# Side-chain requirements for a minibinder against a Flavobacteriaceae HPt domain

A largely helical protein surface that mixes hydrocarbon with charge poses a problem of balance. A binder must cover the nonpolar groups while leaving the polar ones either solvated or suitably paired. The site studied here, on an HPt domain-containing protein from Flavobacteriaceae, was of this kind, with leucine, phenylalanine, valine and proline lying among acidic and basic residues.

The target sequence, possibly a single domain of the protein, was: MKYSLDKLNELSGGDNEFNASVIETFLLETPEDLAKLQKSVSNKEFDLIYQFAHKIKPNADLLGIETVREHMLAMEGHARGDKDIDAINSLLKEAESELQNAFSEFKAYLR

The starting design, a 71-residue minibinder facing the target with two helices, was: LSEKERRALATVRRLLRRIDAALEDLSRKRAPPEGDGGEEDEELRASLRRARRDFKSFLLTALRRAARRAQ

In silico complex, binder last:
């Protein structure tokens, strides 16, 4: 699998049942959080862009999705700084692509 | 409590302690420097409280899911 579970294992102390539950929770909740982020970007609601990027970021970090962590961090900076919506849209598009890959790989991992 | 229930509870307590440690680590990495006043510092602190709350909710949801499967 492309994504390292080292951080998750450190948190859980190697509890595989908890690890699987974290991954399942991510697969169930993150599509909704991503949809809220997408809507916020579409509406140029910068406080909400920050809020949902900030919410996704630690979850992605825990599961070793480093690209998404980095993109969420950058979106936060733009949302509270220069409000560069074109940069935010570009970061969102890249994060969407990586999240779709992560969803696929984690679903296969849980089988 | 039965022995099975006692073991399940011990597992939940252990994971709760690890979750608390992860939340504290998140807060430490993002805490503003002490002594800074102003509106932007208060906004950052509110944002950190929200981040901690959301990450805690995510991890507790996962813990409850794991606990239900153990029953």
């Amino acid at each position: 699998m492309k994504y390292s579970l080292d951080k998750l294992n450190e948190l859980s102390g190697g509890d595989n049942e908890f690890n699987a539950s974290v991954i399942e929770t991510f697969l169930l909740e993150t599509p909704e959080d991503l949809a809220k982020l997408q809507k916020s970007v579409s509406n140029k609601e910068f406080d909400l862009i920050y809020q949902f990027a900030h919410k996704i970021k630690p979850n992605a970090d825990l599961l070793g999705i480093e690209t998404v962590r980095e993109h969420m961090l950058a979106m936060e900076g733009h949302a509270r700084g220069d409000k560069d919506i074109d940069a935010i849209n570009s970061l969102l598009k890249e994060a969407e692509s990586e999240l779709q890959n992560a969803f696929s790989e984690f679903k296969a991992y849980l089988r | 409590l039965s022995e099975k229930e006692r073991r399940a509870l011990a597992t939940v307590r252990r994971l709760l302690r690890r979750i608390d440690a992860a939340l504290e680590d998140l807060s430490r990495k993002r805490a503003p420097p002490e002594g800074d006043g102003g509106e932007e510092d208060e906004e950052l602190r509110a944002s950190l409280r929200r981040a901690r709350r959301d990450f805690k909710s995510f991890l507790l949801t996962a813990l409850r899911r794991a606990a239900r499967r153990a029953q």

All structures and binding changes described here were computed by structure prediction, and none was measured. Each mutant carried a replacement in the binder and was compared with the baseline, the best design up to that point.

## 1. Arg69 to Asn

Replacing Arg69 with Asn put the mutant far behind in the prediction. Near the end of the second helix, the arginine had formed a salt bridge with target Glu24; with asparagine, the binder could not be placed reliably. A shorter, neutral amide probably could not substitute for that charge pair.

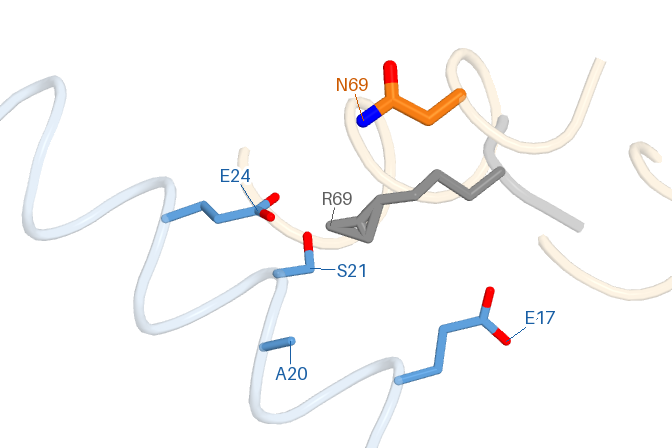
Arg69 to Asn beside target Glu17, Ala20, Ser21 and Glu24, with the old side chain in gray, the new one in orange and target residues in blue. Throughout, dashed lines are the polar contacts of just the one model drawn; only those that persist from model to model count as bonds in the text.

## 2. Ala22 to Glu

The Ala22 to Glu mutant came out far behind the baseline in the prediction. The alanine, in the first helix, had rested against target Leu11, whereas glutamate left the binding mode uncertain. A larger, charged group was presumably hard to accommodate beside the leucine.

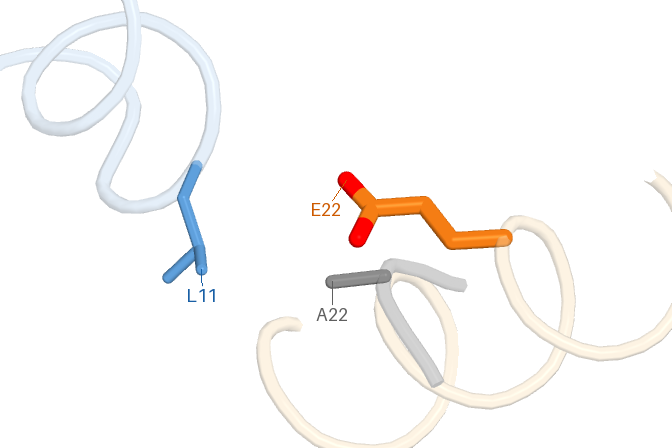
Ala22 to Glu, laid onto the baseline pose, with target Leu11.

## 3. Arg18 to Glu

With Arg18 changed to Glu, the design fell far behind in the prediction. This first-helix arginine had hydrogen-bonded to the backbone of target Glu10 and lain along Leu11, Ser12 and Gly13. No dependable complex emerged for the mutant, plausibly because a carboxylate cannot donate a hydrogen bond to a backbone carbonyl.

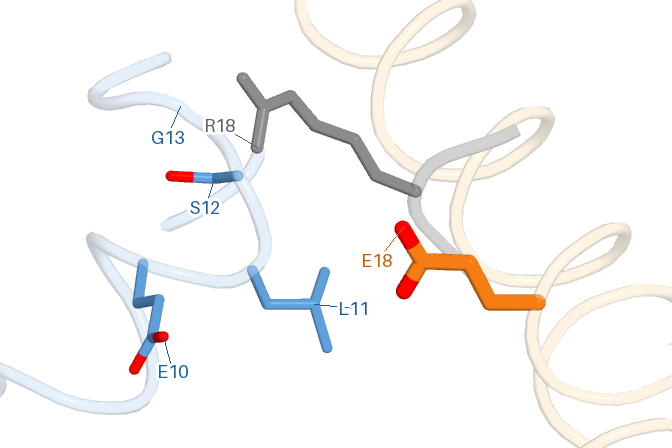
Arg18 to Glu, overlaid on the baseline pose, with target Glu10, Leu11, Ser12 and Gly13.

## 4. Phe55 to Ala

Phe55 to Ala finished far behind in the prediction. From the second helix, the ring had covered target Pro58, Asn59 and Leu62, and without it the binder's position was unresolved. A methyl group likely left too much of this mostly nonpolar patch uncovered.

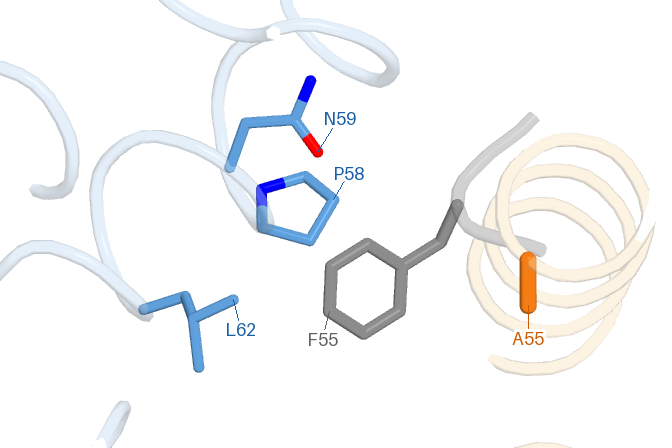
Phe55 to Ala, superimposed on the baseline pose, with target Pro58, Asn59 and Leu62.

## 5. Ser47 to Asp

Replacing Ser47 with Asp brought the mutant out ahead in the prediction. The serine, in the second helix, had hydrogen-bonded to target Tyr50 and His54. Aspartate kept the Tyr50 contacts and a backbone hydrogen bond to His54, gave up the side-chain bond to that histidine, and formed a salt bridge with target Arg80. Binder Glu43 also came against Arg80. Charge pairing probably accounted for the gain, and Asp47 was carried forward.

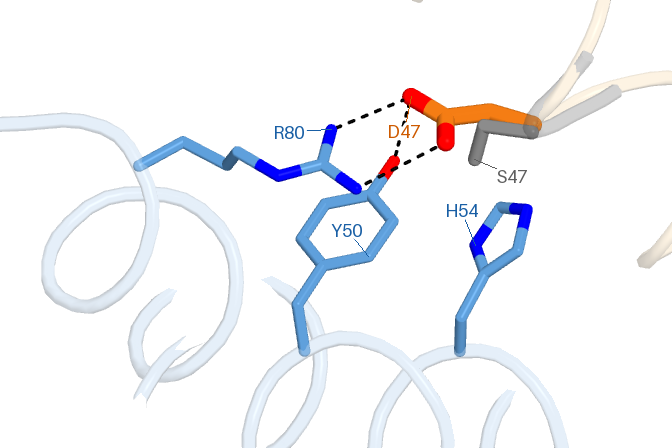
Ser47 to Asp with target Tyr50, His54 and Arg80.

## 6. Ser27 to Thr

The Ser27 to Thr mutant came out ahead of the new baseline in the prediction. Neither residue at this first-helix position touched the target consistently, so the contacts did not explain the improvement. Thr27 joined Asp47 in the baseline.

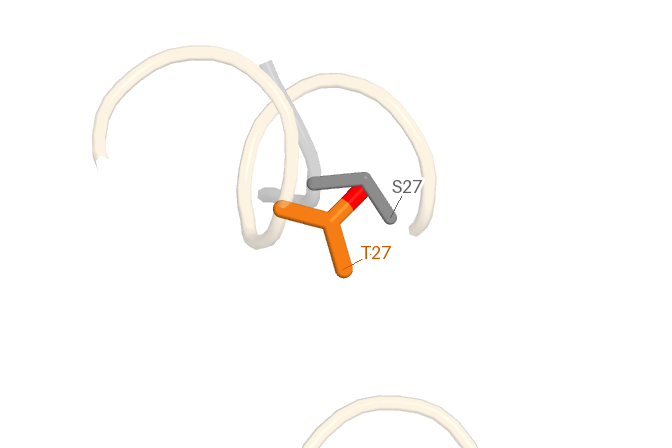
Ser27 to Thr, with no target residue near enough to be drawn.

## 7. Ile19 to Phe

Changing Ile19 to Phe left the design far behind in the prediction. The isoleucine had reached from the first helix to target Phe18, but the mutant could not be modelled in a trustworthy bound position. Since both side chains are hydrophobic, the ring's size or shape was the likelier difficulty.

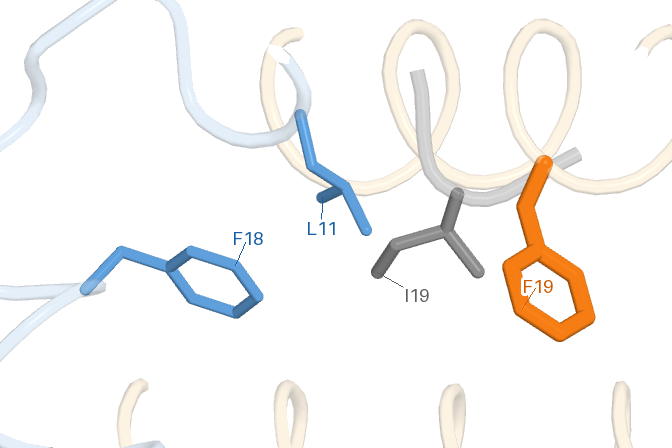
Ile19 to Phe, laid onto the baseline pose, with target Leu11 and Phe18.

## 8. Val12 to Arg

Val12 to Arg came out about level with the baseline in the prediction. This first-helix position made no persistent target contact before or after, which may explain its tolerance of so different a side chain. Valine was retained.

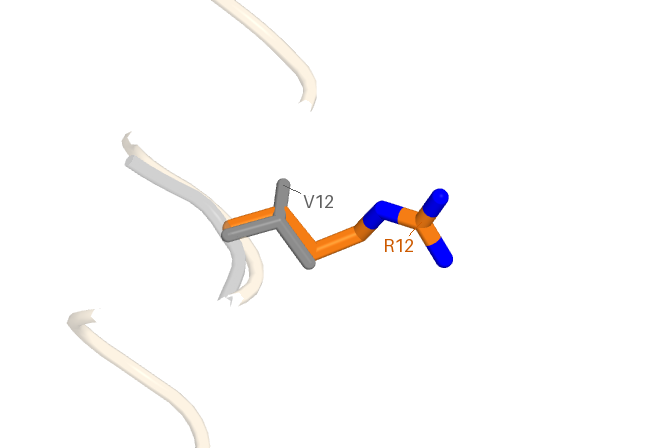
Val12 to Arg, with no target residue within drawing distance.

## 9. Arg18 to Thr

When Arg18 became Thr, the mutant dropped far behind in the prediction and had no well-defined placement. Threonine was probably too short to reach the backbone of target Glu10 or to span Leu11 through Gly13, as arginine had. Because threonine is neutral, charge reversal alone seemed insufficient to explain this position's sensitivity.

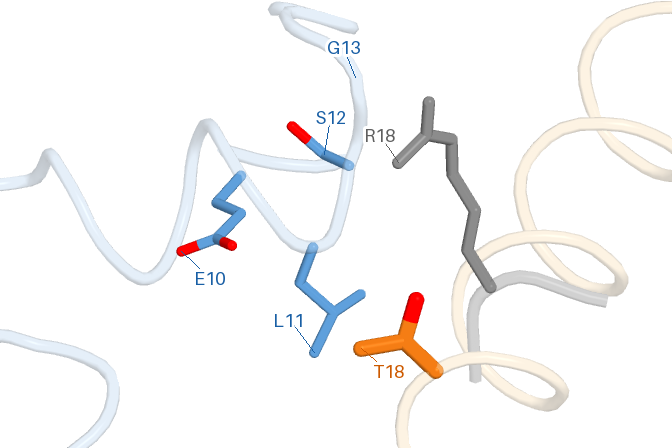
Arg18 to Thr, overlaid on the baseline pose, with target Glu10 through Gly13.

## 10. Phe55 to Tyr

The Phe55 to Tyr mutant landed far behind in the prediction. In the baseline the ring sat against target Pro58 and Leu62, and adding a hydroxyl was enough to make the modelled complex unreliable. The patch may have offered too little room, or poor compensation for burying a polar group.

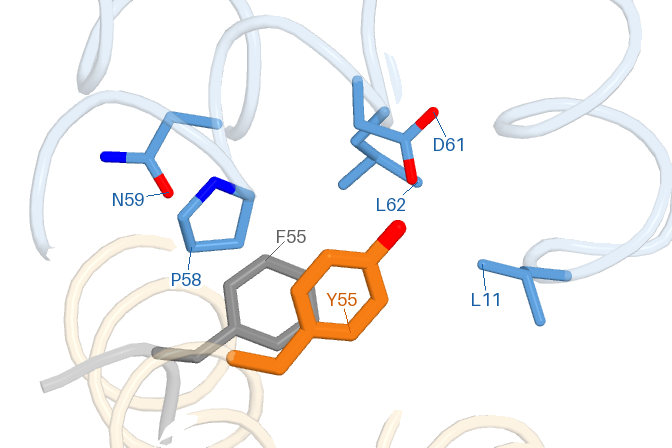
Phe55 to Tyr among target Leu11, Pro58, Asn59, Asp61 and Leu62.

## 11. Ala22 to Leu

Ala22 to Leu came out behind in the prediction. Leucine preserved the contact with target Leu11, but its neighbours shifted. Binder Arg18 gained a hydrogen bond to the Leu11 backbone while losing touch with target Ser12 and Gly13, and binder Leu15 parted from target Asp15. Extra bulk apparently disturbed a close fit, though less severely than the charged glutamate had.

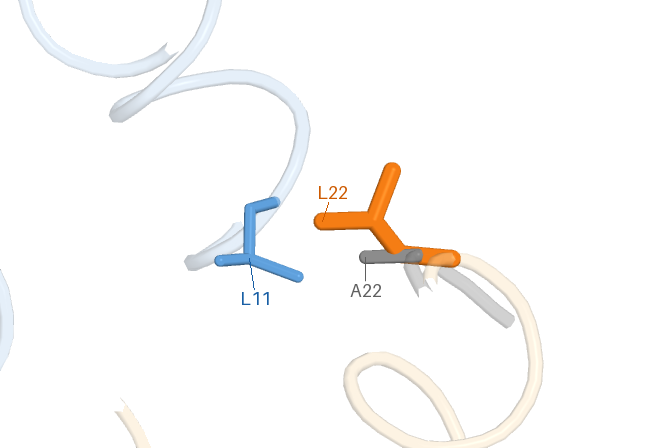
Ala22 to Leu beside target Leu11.

## 12. Arg18 to Phe

Exchanging Arg18 for Phe set the design far behind in the prediction, with its binding geometry in doubt. The ring offered bulk in place of arginine's contact with target Leu11 through Gly13, but no donor for the Glu10 backbone. Together with glutamate and threonine, it suggested a need for both reach and hydrogen bonding.

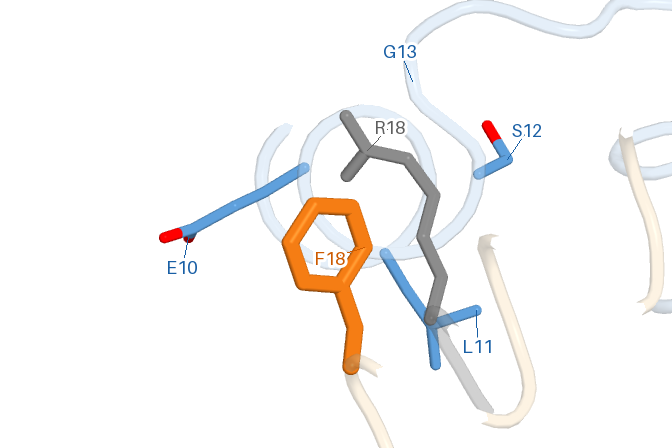
Arg18 to Phe, superimposed on the baseline pose, with target Glu10 through Gly13.

## 13. Phe55 to Val

With Phe55 replaced by Val, the mutant trailed far behind in the prediction and yielded no convincing complex. Although nonpolar, valine was probably too short to cover target Pro58 and Leu62 as the ring had. Its branching near the backbone is also less suited to a helix.

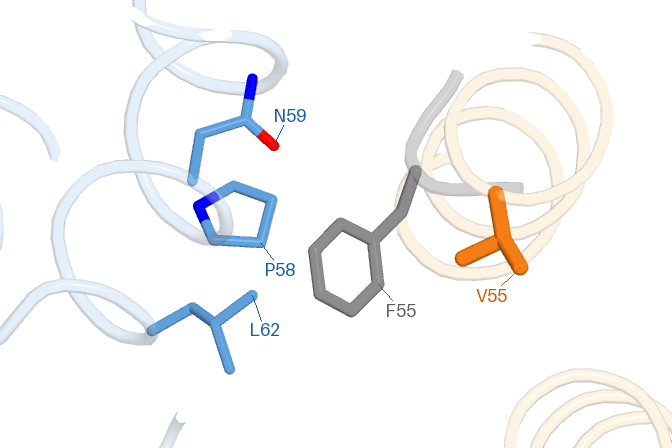
Phe55 to Val, laid onto the baseline pose, with target Pro58, Asn59 and Leu62.

## 14. Arg65 to Gln

The Arg65 to Gln mutant fell behind in the prediction. Late in the second helix, the arginine had lain against target Glu24 and hydrogen-bonded to Thr25, whereas glutamine only grazed target Ser21 and Thr25. A long, positive side chain appeared to suit this acidic edge better.

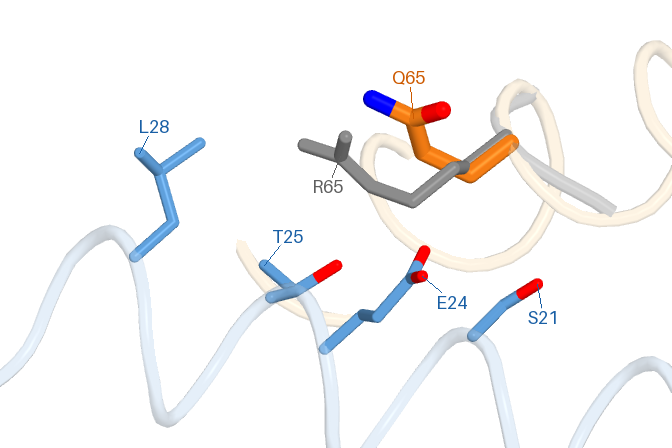
Arg65 to Gln with target Ser21, Glu24, Thr25 and Leu28.

## 15. Phe58 to Trp

Phe58 to Trp came out far behind in the prediction. The second-helix phenylalanine had nestled among target Val22, Thr25, Phe26 and Asn59, while the tryptophan mutant could not be positioned with any certainty. The larger indole presumably exceeded the space between those residues.

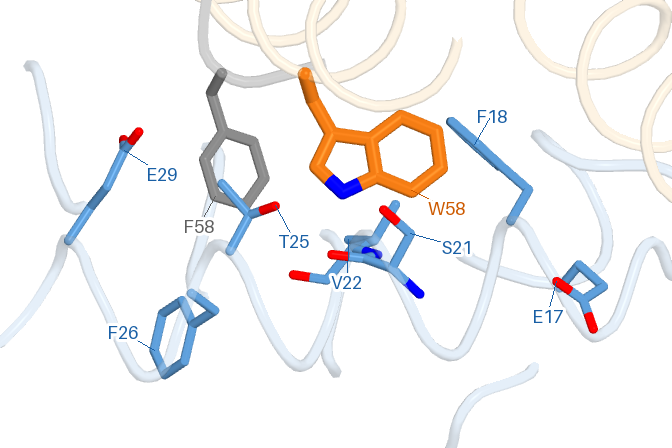
Phe58 to Trp, overlaid on the baseline pose, with target residues including Phe18, Val22, Thr25 and Phe26.

## 16. Asp47 to Thr

Replacing Asp47 with Thr sent the mutant far behind in the prediction and left its bound arrangement unsettled. Aspartate had engaged target Tyr50, His54 and Arg80, and threonine could not supply the salt bridge. The original serine had also been neutral, however, so threonine's branched shape may have imposed a further cost.

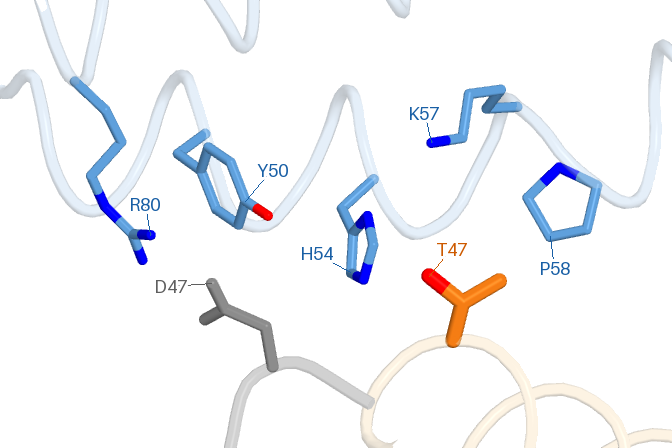
Asp47 to Thr, laid onto the baseline pose, with target residues including Tyr50, His54 and Arg80.

## 17. Phe55 to Met

When Phe55 became Met, the design ended far behind in the prediction, without a credible bound structure. Even a sizeable, flexible hydrophobic chain did not stand in for the ring on target Pro58 and Leu62. Alongside alanine, tyrosine and valine, this pointed to a preference for a flat, wholly nonpolar ring.

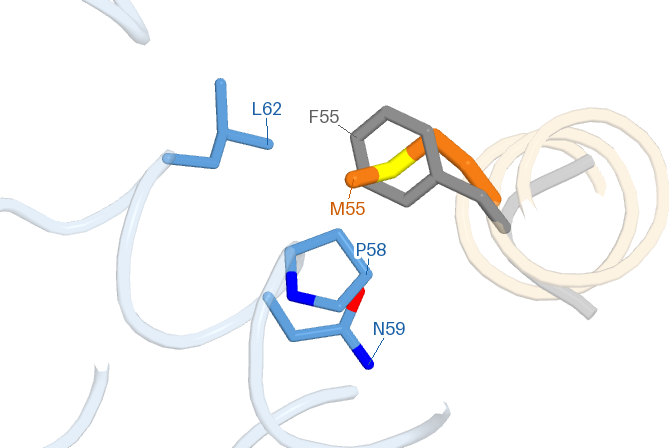
Phe55 to Met with target Pro58, Asn59 and Leu62.

## 18. Leu26 to Trp

The Leu26 to Trp mutant ran roughly even with the baseline in the prediction. The first-helix leucine had only brushed target Pro58; tryptophan settled against it, and binder Arg18 gained a hydrogen bond to the backbone of target Leu11. These added contacts brought no clear predicted benefit, and the replacement was not kept.

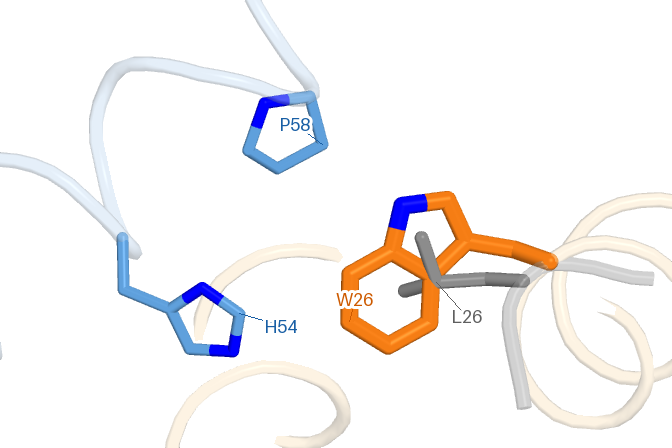
Leu26 to Trp with target His54 and Pro58.

## 19. Leu26 to Phe

Changing Leu26 to Phe moved the mutant ahead in the prediction. Like tryptophan, phenylalanine made fuller contact with target Pro58, and binder Arg18 gained the bond to the target Leu11 backbone, so those changes alone could not explain the advantage. Here binder Arg30 also ceased to lie near the like-charged target Lys57, while binder Asp47 lost its backbone hydrogen bond to target His54. Reduced repulsion or an easier fit for the smaller ring may have made the difference. The replacement was kept.

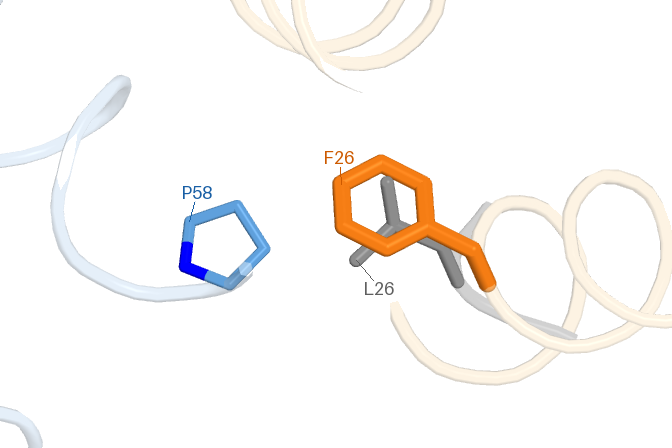
Leu26 to Phe beside target Pro58.

## The final design and the preferences of the site

The best design combined Ser47 to Asp, Ser27 to Thr and Leu26 to Phe. It came out far ahead of the starting design in the prediction, with a confidently modelled interface.

Its sequence was: LSEKERRALATVRRLLRRIDAALEDFTRKRAPPEGDGGEEDEELRADLRRARRDFKSFLLTALRRAARRAQ

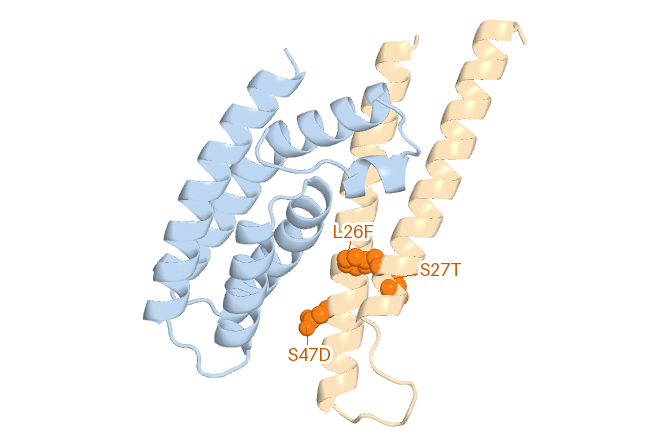
The whole final complex, with the target in pale blue, the binder in pale orange and the side chains that differ from the start as orange spheres.

The predictions favored a closely fitted nonpolar centre. On the binder, this meant Phe55 over target Pro58 and Leu62, Phe58 among target Val22, Thr25, Phe26 and Asn59, and a further phenylalanine at position 26 against target Pro58. Binder Ile19 suited target Phe18, and the small Ala22 suited target Leu11. Binder Leu15, Leu59, Ala62 and Leu63 added to this surface but were not varied.

Around that centre, the predictions favored polar side chains matched in reach and charge: binder Arg18 for the target backbone at Glu10 and Leu11, Arg65 and Arg69 for the edge around target Glu24 and Thr25, and Asp47 for target Tyr50 and Arg80. Threonine was preferred at binder position 27, for no reason evident from the contacts.

The changes to avoid, on this computed evidence, were added bulk at binder positions 19, 22 and 58, negative charge at 18 or 22, threonine at 47, loss of the arginines at 18, 65 and 69, and any of the tested departures from phenylalanine at 55.